# A Nanobody Against a ParE-like Toxin Domain: Side Chains at the Interface

The target is a bacterial ParE-like toxin domain-containing protein.

Target sequence: MKSETTEKFRLLFAAAPKDCQIRIRGAYRLWKKNPLHPSLRFKKVHPCLPIYSARVDLDWRAVGILEESTLIWFWVGPHQQYEALLKLLLNR

Starting nanobody, numbered sequentially along the chain shown: QVQLQESGGGSVQPGGSLTLSCAASGYNDDTFVMGWFRQAPGKENEGVAAILIVVNYATYADSVKGRFTISRDNAKDTVYLRMNSLKPEDTAIYYCASKGLTRGSPKTQTYWGQGTQVTVSS

The predicted pose of the binder on its target:
Amino acid sequence: MKSETTEKFRLLFAAAPKDCQIRIRGAYRLWKKNPLHPSLRFKKVHPCLPIYSARVDLDWRAVGILEESTLIWFWVGPHQQYEALLKLLLNR
Amino acid sequence: QVQLQESGGGSVQPGGSLTLSCAASGYNDDTFVMGWFRQAPGKENEGVAAILIVVNYATYADSVKGRFTISRDNAKDTVYLRMNSLKPEDTAIYYCASKGLTRGSPKTQTYWGQGTQVTVSS
Repeated sequence: MKSETTEKFRLLFAAAPKDCQIRIRGAYRLWKKNPLHPSLRFKKVHPCLPIYSARVDLDWRAVGILEESTLIWFWVGPHQQYEALLKLLLNR
Repeated sequence: QVQLQESGGGSVQPGGSLTLSCAASGYNDDTFVMGWFRQAPGKENEGVAAILIVVNYATYADSVKGRFTISRDNAKDTVYLRMNSLKPEDTAIYYCASKGLTRGSPKTQTYWGQGTQVTVSS
């Protein structure tokens, strides 16, 4: 599965603590090798839109949208903000 | 503080077309969705169309699919709603909305425009 990042994702990555940045890179490498790896919990998280999440660590999640076999990562951050993002996307 | 300014409303005959604009100003770093809601007299506020701006992904209410198109000008913080094949049922005040995350908080933030009237009648 191909992937891209948005400018927003890259800004969020750059603002993350350095230890989180390391874990995000590690999660991405694992996802590229095996997106079905159990530690990633890679799954569709919206009932209608092709929006997926992956687990970075105990707290952090990454979110992307699938467009024509390419996953476009547009968000990464702590779990509480992840839950707010999902709620926002459902209540559009 | 985000400020939203709608324009493009007016009166048209059934089958006509209008294009609404929503210009955003102020701080937008945490905005993820922009969209249009409408409220007809005696009815509840209804979502019409929305765009996930970071990836330009559009969604629509079933009642407007195929007739309305939401789009975004990447060079300007402006979202458009192109409305074709208008019906009397589309008569409403149309509100632009901007939704995002609150910095440093698990809460969402919503900003609303003032509204623009669309009237479809003979």

Every structure, contact and binding outcome described here is a computational prediction, not a laboratory measurement.

## 1. Arginine at position 32, methionine at position 101

The first mutant carries arginine in place of Phe32, in the first binding loop (CDR1), and methionine in place of Leu101, in the third (CDR3). It comes out far behind the starting design in the prediction. In that baseline, Phe32 lies against the target's Lys8, Trp75 and Leu85, while Leu101 covers Trp75, Ala84 and Leu85. With both replaced, the model finds no reliable placement for either side chain. Arginine probably fits poorly here because it brings positive charge towards Lys8, but the pair cannot be separated.

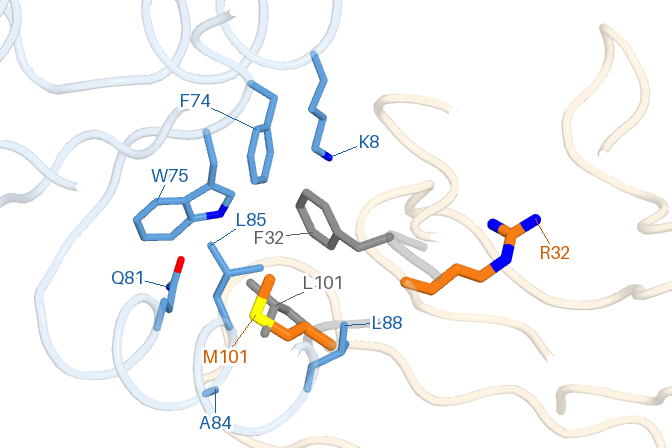
Arginine in place of Phe32 and methionine in place of Leu101, with the old side chains in gray, the new ones in orange and target residues Lys8, Trp75, Leu85 and Leu88 among those in blue. These views use one predicted model apiece and draw its polar contacts as dashes; the discussion ignores those that don't recur across predictions.

## 2. Valine at position 30, asparagine at position 105

Valine in place of Asp30 (CDR1) is combined with asparagine in place of Ser105 (CDR3). Predicted binding is greatly reduced. Both original residues sit at the edge of the contact, Asp30 grazing the target's Lys8 and Ser105 its Gln81, and neither replacement settles into a dependable position. Valine offers Lys8 neither charge nor polarity, which may contribute. Such slight starting contacts do not explain so large a drop, and the baseline stays as it was.

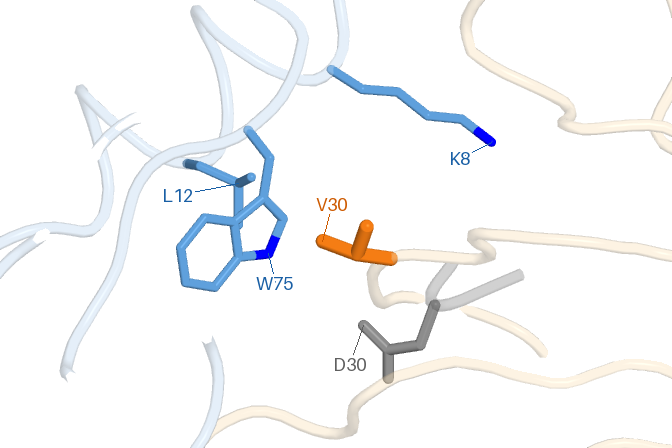
Valine in place of Asp30, shown with target residues Lys8, Leu12 and Trp75.

## 3. Proline at position 54

This mutant has a single replacement, proline in place of Val54 in the second binding loop (CDR2). It comes out ahead in the prediction and becomes the new baseline. Proline touches the same target residues as valine did, Lys8 and Phe74, as might be expected of another compact, nonpolar side chain. Elsewhere, the binder's Phe32 gains contact with the target's Leu88, while Tyr57 gives up Leu49. These modest shifts do not fully explain the improvement.

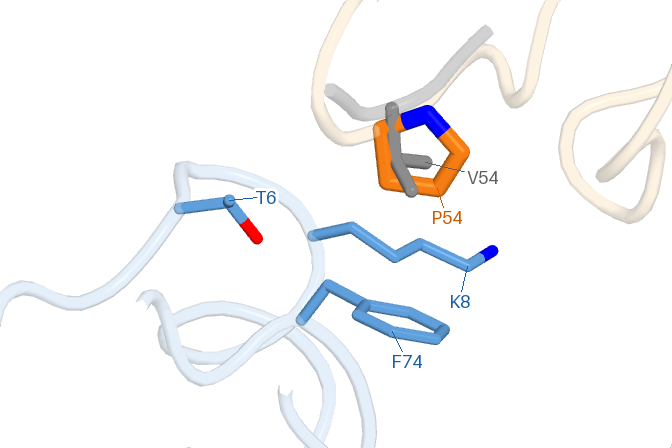
Proline in place of Val54, shown with target residues Thr6, Lys8 and Phe74.

## 4. Arginine at position 99, valine at position 100

Two neighbors in CDR3 change together: arginine in place of Lys99 and valine in place of Gly100. Predicted binding is improved, so both replacements join Pro54 in the baseline. Lys99 rests on the target's Leu88, and its side chain hydrogen-bonds to the backbone of Asn91. Arginine keeps both interactions and also lies against Asn91, plausibly because it is larger while still positively charged. Val100, like the glycine before it, only skims Leu88. Nearby, Arg103 reaches the target's Leu12, and the backbones of Thr102 and Gly104 hydrogen-bond to Gln81, although Leu101 loses Ala84. The two replacements share the credit.

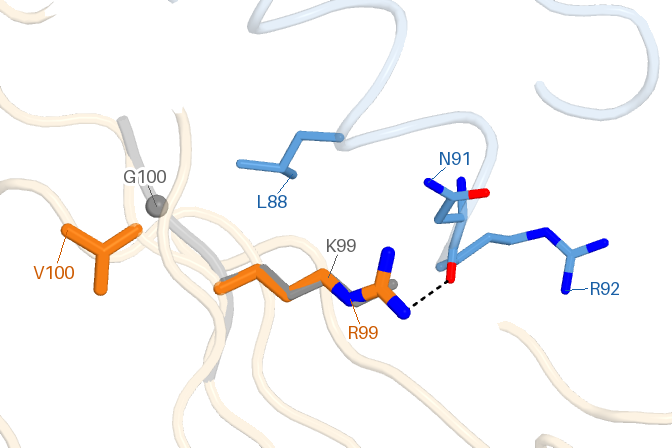
Arginine in place of Lys99 and valine in place of Gly100, shown with target residues Leu88, Asn91 and Arg92.

## 5. Methionine at position 52, lysine at position 57, asparagine at position 105

Here methionine stands in place of Leu52 and lysine in place of Tyr57, both in CDR2, with asparagine in place of Ser105 in CDR3. The mutant is predicted to destabilize the complex severely. Leu52 had covered the target's Phe74 and Leu89; methionine keeps Leu89 but trades Phe74 for Leu49 and Ile51. Lys57 forms a salt bridge with Glu67, yet loses the contact with Ile65 that tyrosine made. Asn105 keeps the backbone hydrogen bond to Gln81. One reading is that the new charge pair does not make up for lost nonpolar contact. The baseline is kept.

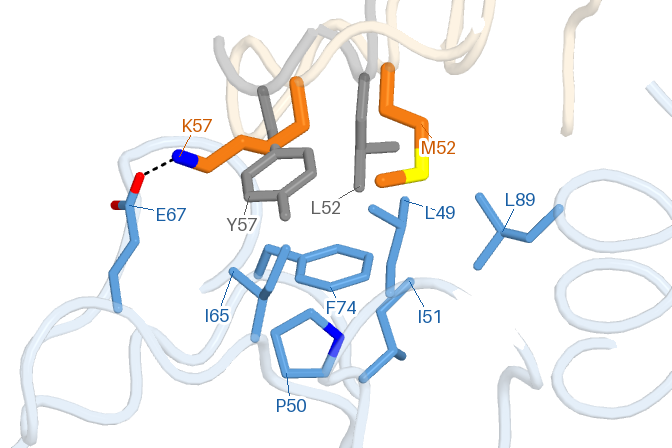
Methionine in place of Leu52 and lysine in place of Tyr57, shown with target residues Leu49, Ile65, Glu67, Phe74 and Leu89 among others.

## 6. Glutamate at position 103, alanine at position 106

Glutamate in place of Arg103 and alanine in place of Pro106 both alter CDR3. Predicted binding is essentially unchanged, and neither replacement is carried forward. Arg103 lies along the target's Leu12 and Ala15; glutamate keeps only Leu12. Ala106 still meets Gln80, as proline did. Leu101 regains Ala84, while the backbones of Thr102 and Ser105 lose their hydrogen bonds to Gln81. The gains and losses may roughly cancel.

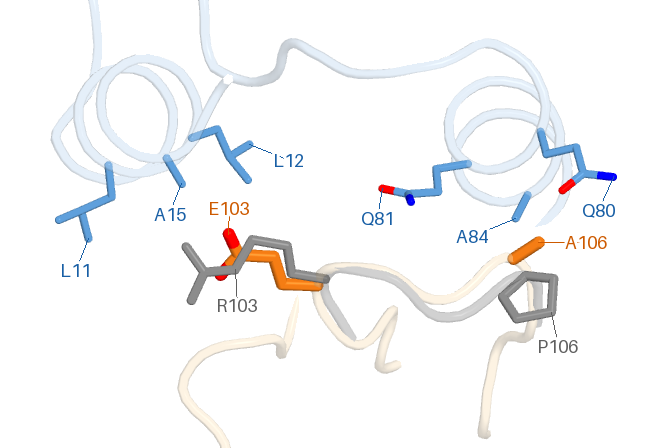
Glutamate in place of Arg103 and alanine in place of Pro106, shown with target residues Leu12, Ala15, Gln80 and Gln81 among others.

## 7. Tyrosine at position 32, glycine at position 56

Tyrosine in place of Phe32 (CDR1) is paired with glycine in place of Asn56 (CDR2). The result falls far behind the baseline in the prediction. Phe32 now touches four target residues, Lys8, Trp75, Leu85 and Leu88, whereas Asn56 has no lasting contact with the target. The model cannot place either replacement with confidence. Tyrosine stays aromatic but adds a polar hydroxyl, and this pairing does not show which replacement does the harm.

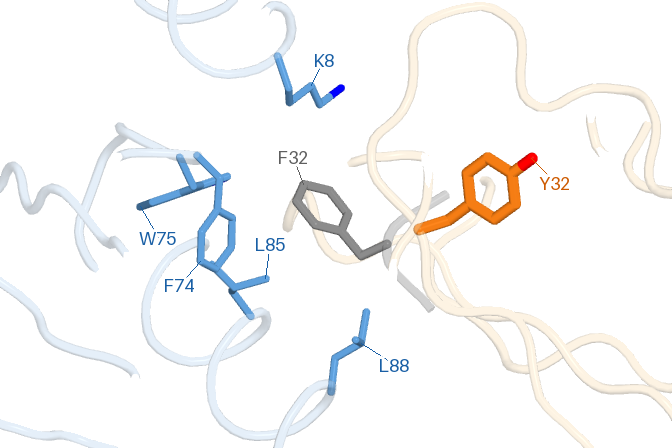
Tyrosine in place of Phe32, laid onto the earlier design's pose, with target residues Lys8, Phe74, Trp75, Leu85 and Leu88.

## 8. Arginine at position 101, serine at position 102

In CDR3, arginine takes the place of Leu101 and serine that of Thr102. Predicted binding is sharply reduced. Leu101 rests on the target's Leu85, and Thr102 hydrogen-bonds to Gln81 through its backbone; no trustworthy position emerges for either new residue. A charged arginine is likely a poor match for nonpolar Leu85, though the serine change comes with it. The baseline remains in place.

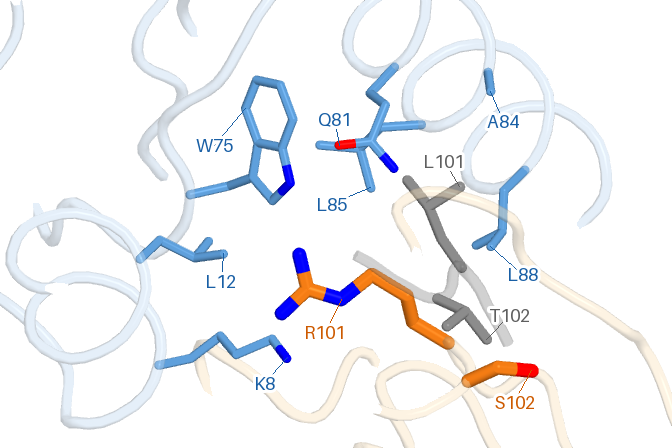
Arginine in place of Leu101 and serine in place of Thr102, laid onto the earlier design's pose, with target residues Gln81, Ala84 and Leu85 among others.

## 9. Histidine at position 57, alanine at position 101

This mutant has histidine in place of Tyr57 (CDR2) and alanine in place of Leu101 (CDR3). It, too, comes out far behind in the prediction. Tyr57 covers the target's Ile65 and Glu67, and Leu101 covers Leu85, but the placement of both replacements is uncertain. Each new side chain is smaller than the old one, so lost contact area is a plausible cause. How the loss divides between the two sites is unknown, and the baseline does not change.

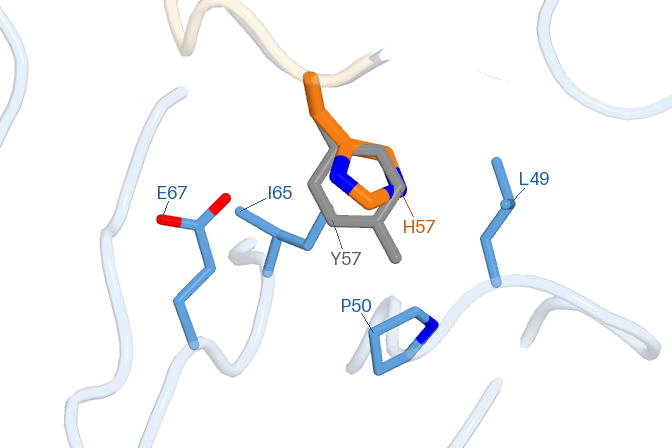
Histidine in place of Tyr57, laid onto the earlier design's pose, with target residues Leu49, Pro50, Ile65 and Glu67.

## 10. Phenylalanine at position 33, serine at position 104, tyrosine at position 108

Phenylalanine replaces Val33 in CDR1, while serine replaces Gly104 and tyrosine replaces Thr108 in CDR3. The prediction puts this mutant level with the baseline, which is retained. Phe33 keeps the target's Leu88 and adds Leu89, as its larger side chain might allow. Tyr108 exchanges Ala84 for Lys87, holds Leu88 and hydrogen-bonds to Asn91. Against this, the backbone hydrogen bonds of Gly104 and Thr102 to Gln81 disappear, although Arg103 forms one. Thr59 also leaves Leu49.

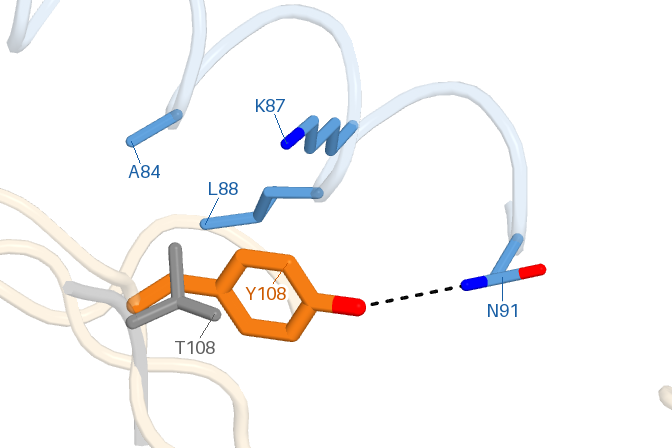
Tyrosine in place of Thr108, shown with target residues Ala84, Lys87, Leu88 and Asn91.

## 11. Asparagine at position 30, lysine at position 99, threonine at position 105

Asparagine in place of Asp30 joins lysine in place of Arg99 and threonine in place of Ser105. Predicted binding is about the same, and the baseline stands. Asp30 forms a salt bridge with the target's Lys8; uncharged asparagine cannot, and merely brushes it. Lys99 preserves arginine's contacts with Leu88 and Asn91, including the side-chain hydrogen bond to the Asn91 backbone, consistent with its retained positive charge. Backbone hydrogen bonds to Gln81 from positions 102 and 105 are lost, without a visible penalty overall.

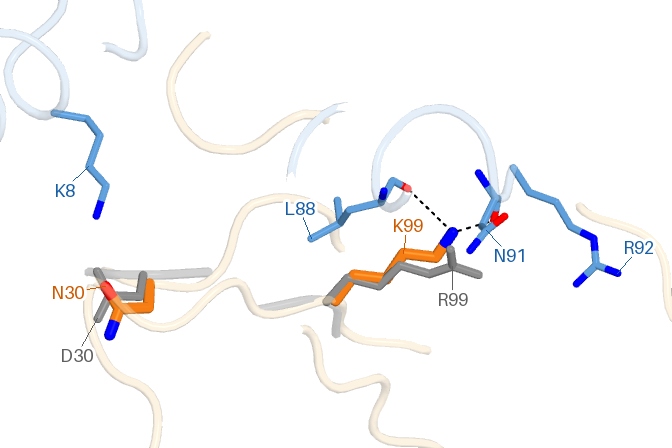
Lysine in place of Arg99 and asparagine in place of Asp30, shown with target residues Lys8, Leu88, Asn91 and Arg92.

## 12. Tyrosine at position 32

Tyrosine in place of Phe32 is now tested by itself. The replacement is predicted to destabilize the complex by a large margin. The phenylalanine's contacts with the target's Lys8, Trp75 and Leu85 vanish, leaving tyrosine with a marginal touch on Leu88. CDR2 loosens as well: Leu52 leaves Phe74, Val55 leaves Ile72 and Thr59 leaves Leu49. Leu101 gains only Ala84. The losses match the outcome, but do not show why one added hydroxyl has such an effect. The baseline keeps Phe32.

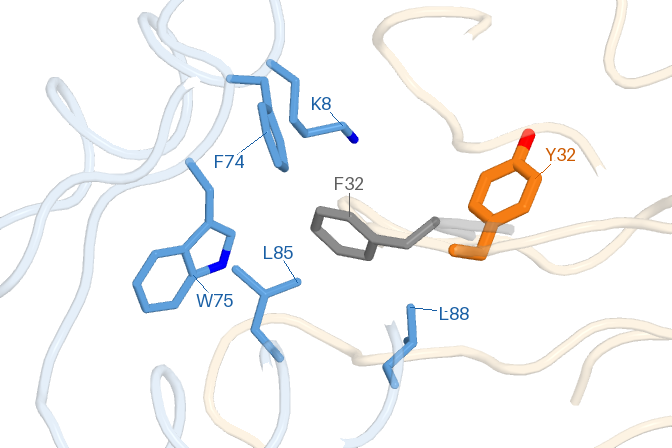
Tyrosine in place of Phe32 as a single replacement, shown with target residues Lys8, Phe74, Trp75, Leu85 and Leu88.

## 13. Proline at position 57, serine at position 103

Proline in place of Tyr57 is joined by serine in place of Arg103. The mutant comes out behind the baseline in the prediction, by a clear margin. Pro57 touches the target's Leu49 and Ile65 but loses Glu67. Ser103 hydrogen-bonds to Lys8, yet gives up Leu12 and Ala15. Val33 picks up Leu89, while Phe32 loses Leu88, and Leu52 and Val55 both lose Phe74. Two smaller side chains may simply cover less of the target. The baseline is unaltered.

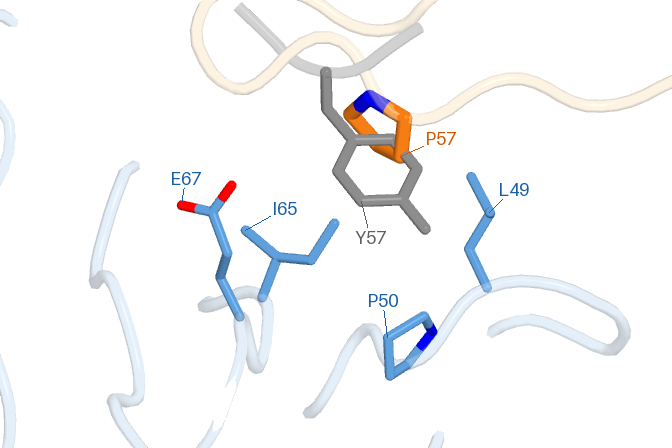
Proline in place of Tyr57, shown with target residues Leu49, Pro50, Ile65 and Glu67.

## 14. Asparagine at position 30, aspartate at position 101, serine at position 108

Three replacements arrive together: asparagine for Asp30, aspartate for Leu101 and serine for Thr108. Predicted binding is greatly reduced, and none is adopted. The baseline residues give a salt bridge to the target's Lys8, contact with Leu85, and contact with Ala84 and Leu88, respectively; the model places none of the new ones reliably. Aspartate's negative charge is probably unwelcome beside nonpolar Leu85, but the test does not isolate it.

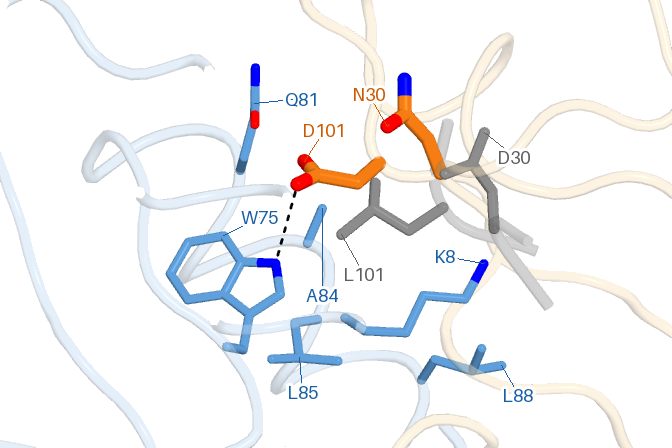
Aspartate in place of Leu101 and asparagine in place of Asp30, shown with target residues Lys8, Trp75, Ala84 and Leu85 among others.

## 15. Glutamate at position 104

Glutamate in place of Gly104 is a single replacement in CDR3. Predicted binding is plainly reduced. Gly104 offers the target's Gln81 a backbone hydrogen bond, and glutamate makes no lasting contact at all. Thr102 and Ser105 lose their backbone hydrogen bonds to Gln81 too, with only Arg103 gaining one. The added bulk and charge may disturb this stretch of backbone. Glycine stays in the baseline.

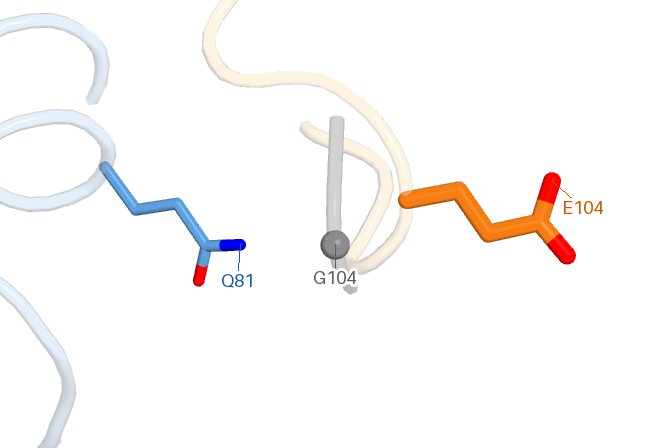
Glutamate in place of Gly104, shown with target residue Gln81.

## 16. Tyrosine at position 29, isoleucine at position 101

Tyrosine in place of Asp29 (CDR1) accompanies isoleucine in place of Leu101 (CDR3). The prediction places this mutant far behind. Asp29 hydrogen-bonds to the target's Lys8 through its backbone, and Leu101 sits on Leu85; neither replacement finds a secure position. Tyrosine is much bulkier than aspartate, which may matter, whereas isoleucine is as nonpolar as leucine. The contacts cannot settle which change is responsible, and the baseline holds.

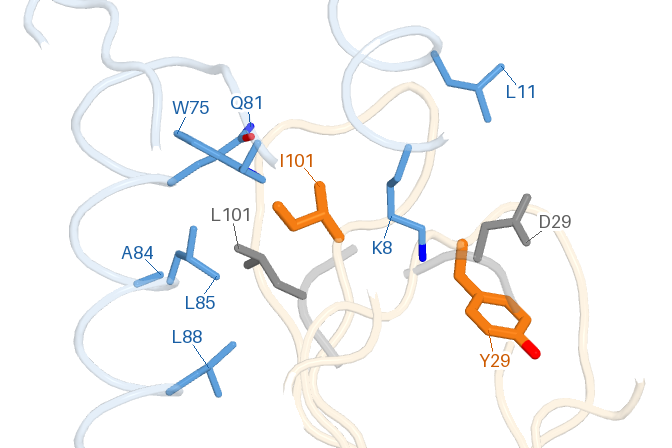
Isoleucine in place of Leu101 and tyrosine in place of Asp29, shown with target residues Lys8, Trp75 and Leu85 among others.

## 17. Isoleucine at positions 99 and 101, glycine at position 105

Isoleucine replaces both Arg99 and Leu101, and glycine replaces Ser105. This mutant is predicted to destabilize the complex strongly. Arg99 contacts the target's Leu88 and Asn91 and hydrogen-bonds to the latter's backbone; isoleucine's nonpolar side chain cannot supply that bond, a likely part of the loss. Leu101 had covered Leu85, and Ser105 had a backbone hydrogen bond to Gln81. All three new residues are poorly defined in the model, so their shares remain unknown. The baseline is unchanged.

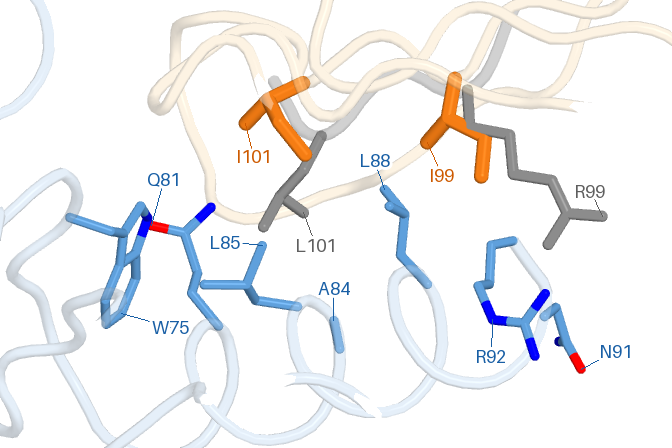
Isoleucine in place of Arg99 and Leu101, laid onto the earlier design's pose, with target residues Leu85, Leu88 and Asn91 among others.

## 18. Glycine at position 57

Glycine in place of Tyr57 tests this CDR2 position alone. Predicted binding drops far below the baseline. Tyrosine lies over the target's Ile65 and Glu67; glycine, with no side chain to do so, barely reaches Leu49 and Ile65. New contacts appear from Val33 to Leu89, Ala50 to Asn91 and Leu52 to Leu49. But Leu52 leaves Phe74, Val55 leaves Ile72, and Gly104 loses its backbone hydrogen bond to Gln81. Tyr57 remains in the baseline.

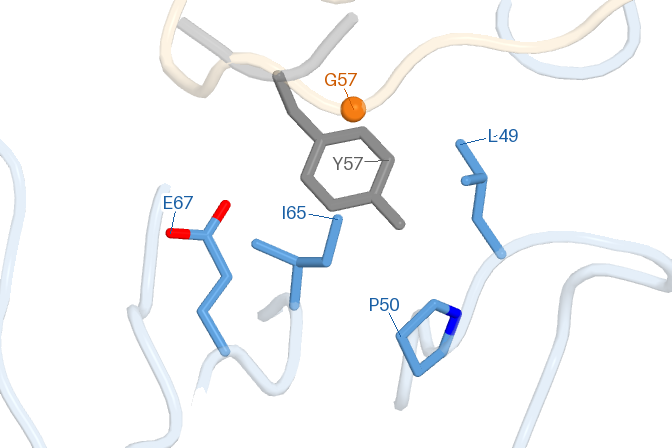
Glycine in place of Tyr57, shown with target residues Leu49, Pro50, Ile65 and Glu67.

## 19. Tyrosine at position 32, glutamate at position 103, threonine at position 105

Tyrosine in place of Phe32 returns, now with glutamate in place of Arg103 and threonine in place of Ser105. The mutant comes out ahead in the prediction, and all three replacements enter the baseline. This time Tyr32 keeps every contact phenylalanine had: the target's Lys8, Trp75, Leu85 and Leu88. Glu103 stays on Leu12 and forms a salt bridge with Lys8, an attraction of opposite charges that may help. The costs are Leu52's contact with Leu89 and the backbone hydrogen bonds to Gln81 from positions 102 and 105. The benefit belongs to the combination, since tyrosine alone fares badly.

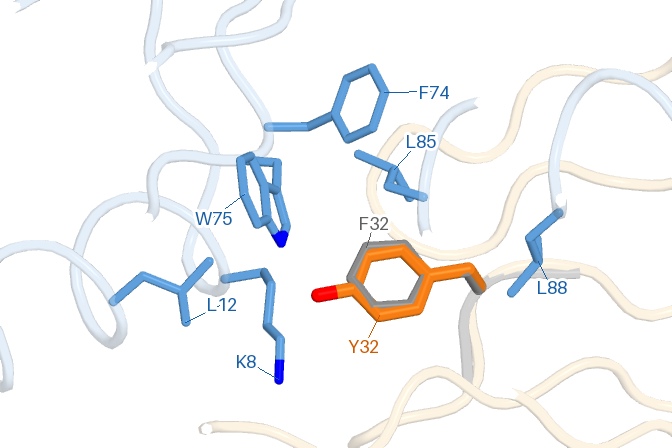
Tyrosine in place of Phe32 in the triple mutant, shown with target residues Lys8, Leu12, Trp75, Leu85 and Leu88 among others.

## The best design

The overall best is this last mutant, with Tyr32, Pro54, Arg99, Val100, Glu103 and Thr105. It is predicted to bind far better than the starting nanobody, and its modelled interface is confident. Whether it binds in reality is unknown.

Best design: QVQLQESGGGSVQPGGSLTLSCAASGYNDDTYVMGWFRQAPGKENEGVAAILIPVNYATYADSVKGRFTISRDNAKDTVYLRMNSLKPEDTAIYYCASRVLTEGTPKTQTYWGQGTQVTVSS

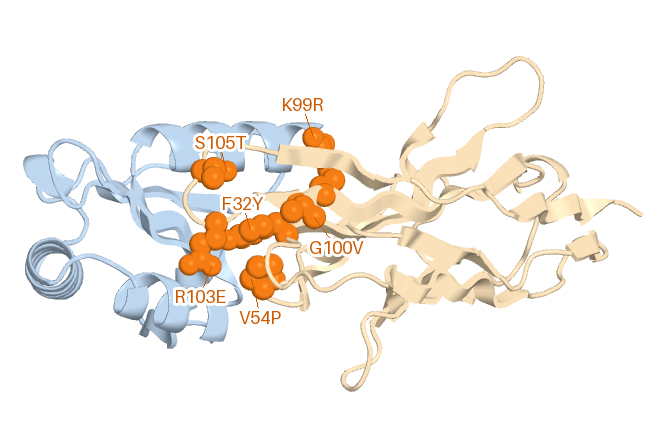
The whole complex, with the target in pale blue, the binder in pale orange and the side chains that differ from the start as orange spheres.

## What this target wants from a binder

The predictions favor an aromatic side chain at binder position 32, set against the target's Lys8, Trp75, Leu85 and Leu88. Phenylalanine serves in the earlier baselines; tyrosine succeeds only alongside Glu103 and Thr105, so its value depends on context.

In CDR2, they favor nonpolar side chains at 52, 54 and 55 facing the target's Phe74, with proline the better choice at 54. Tyrosine belongs at 57, over Pro50, Ile65 and Glu67: glycine alone is very costly there, and lysine, histidine and proline all appear in weaker mutants, though never alone.

In CDR3, position 99 suits a long, positively charged side chain that can hydrogen-bond to the target's backbone; arginine and lysine both serve, while isoleucine appears only in a failed combination. Leucine is the safest choice at 101, against Leu85. Methionine, arginine, alanine, aspartate and isoleucine all accompany large losses, but always with other changes. Glycine suits 104, where glutamate alone weakens the prediction and serine is tolerated in combination.

Negative charge near the target's Lys8 looks useful, from Asp30 and Glu103, though neither is proven essential: asparagine at 30 passes without penalty in one combination, and glutamate at 103 brings no gain when paired with Ala106. What to avoid, then, is charge against the Leu85 surface, loss of the side chain at 57, and bulk with charge at 104. Lastly, a replacement that fails alone may still work in other company, so position 32 deserves testing in combination.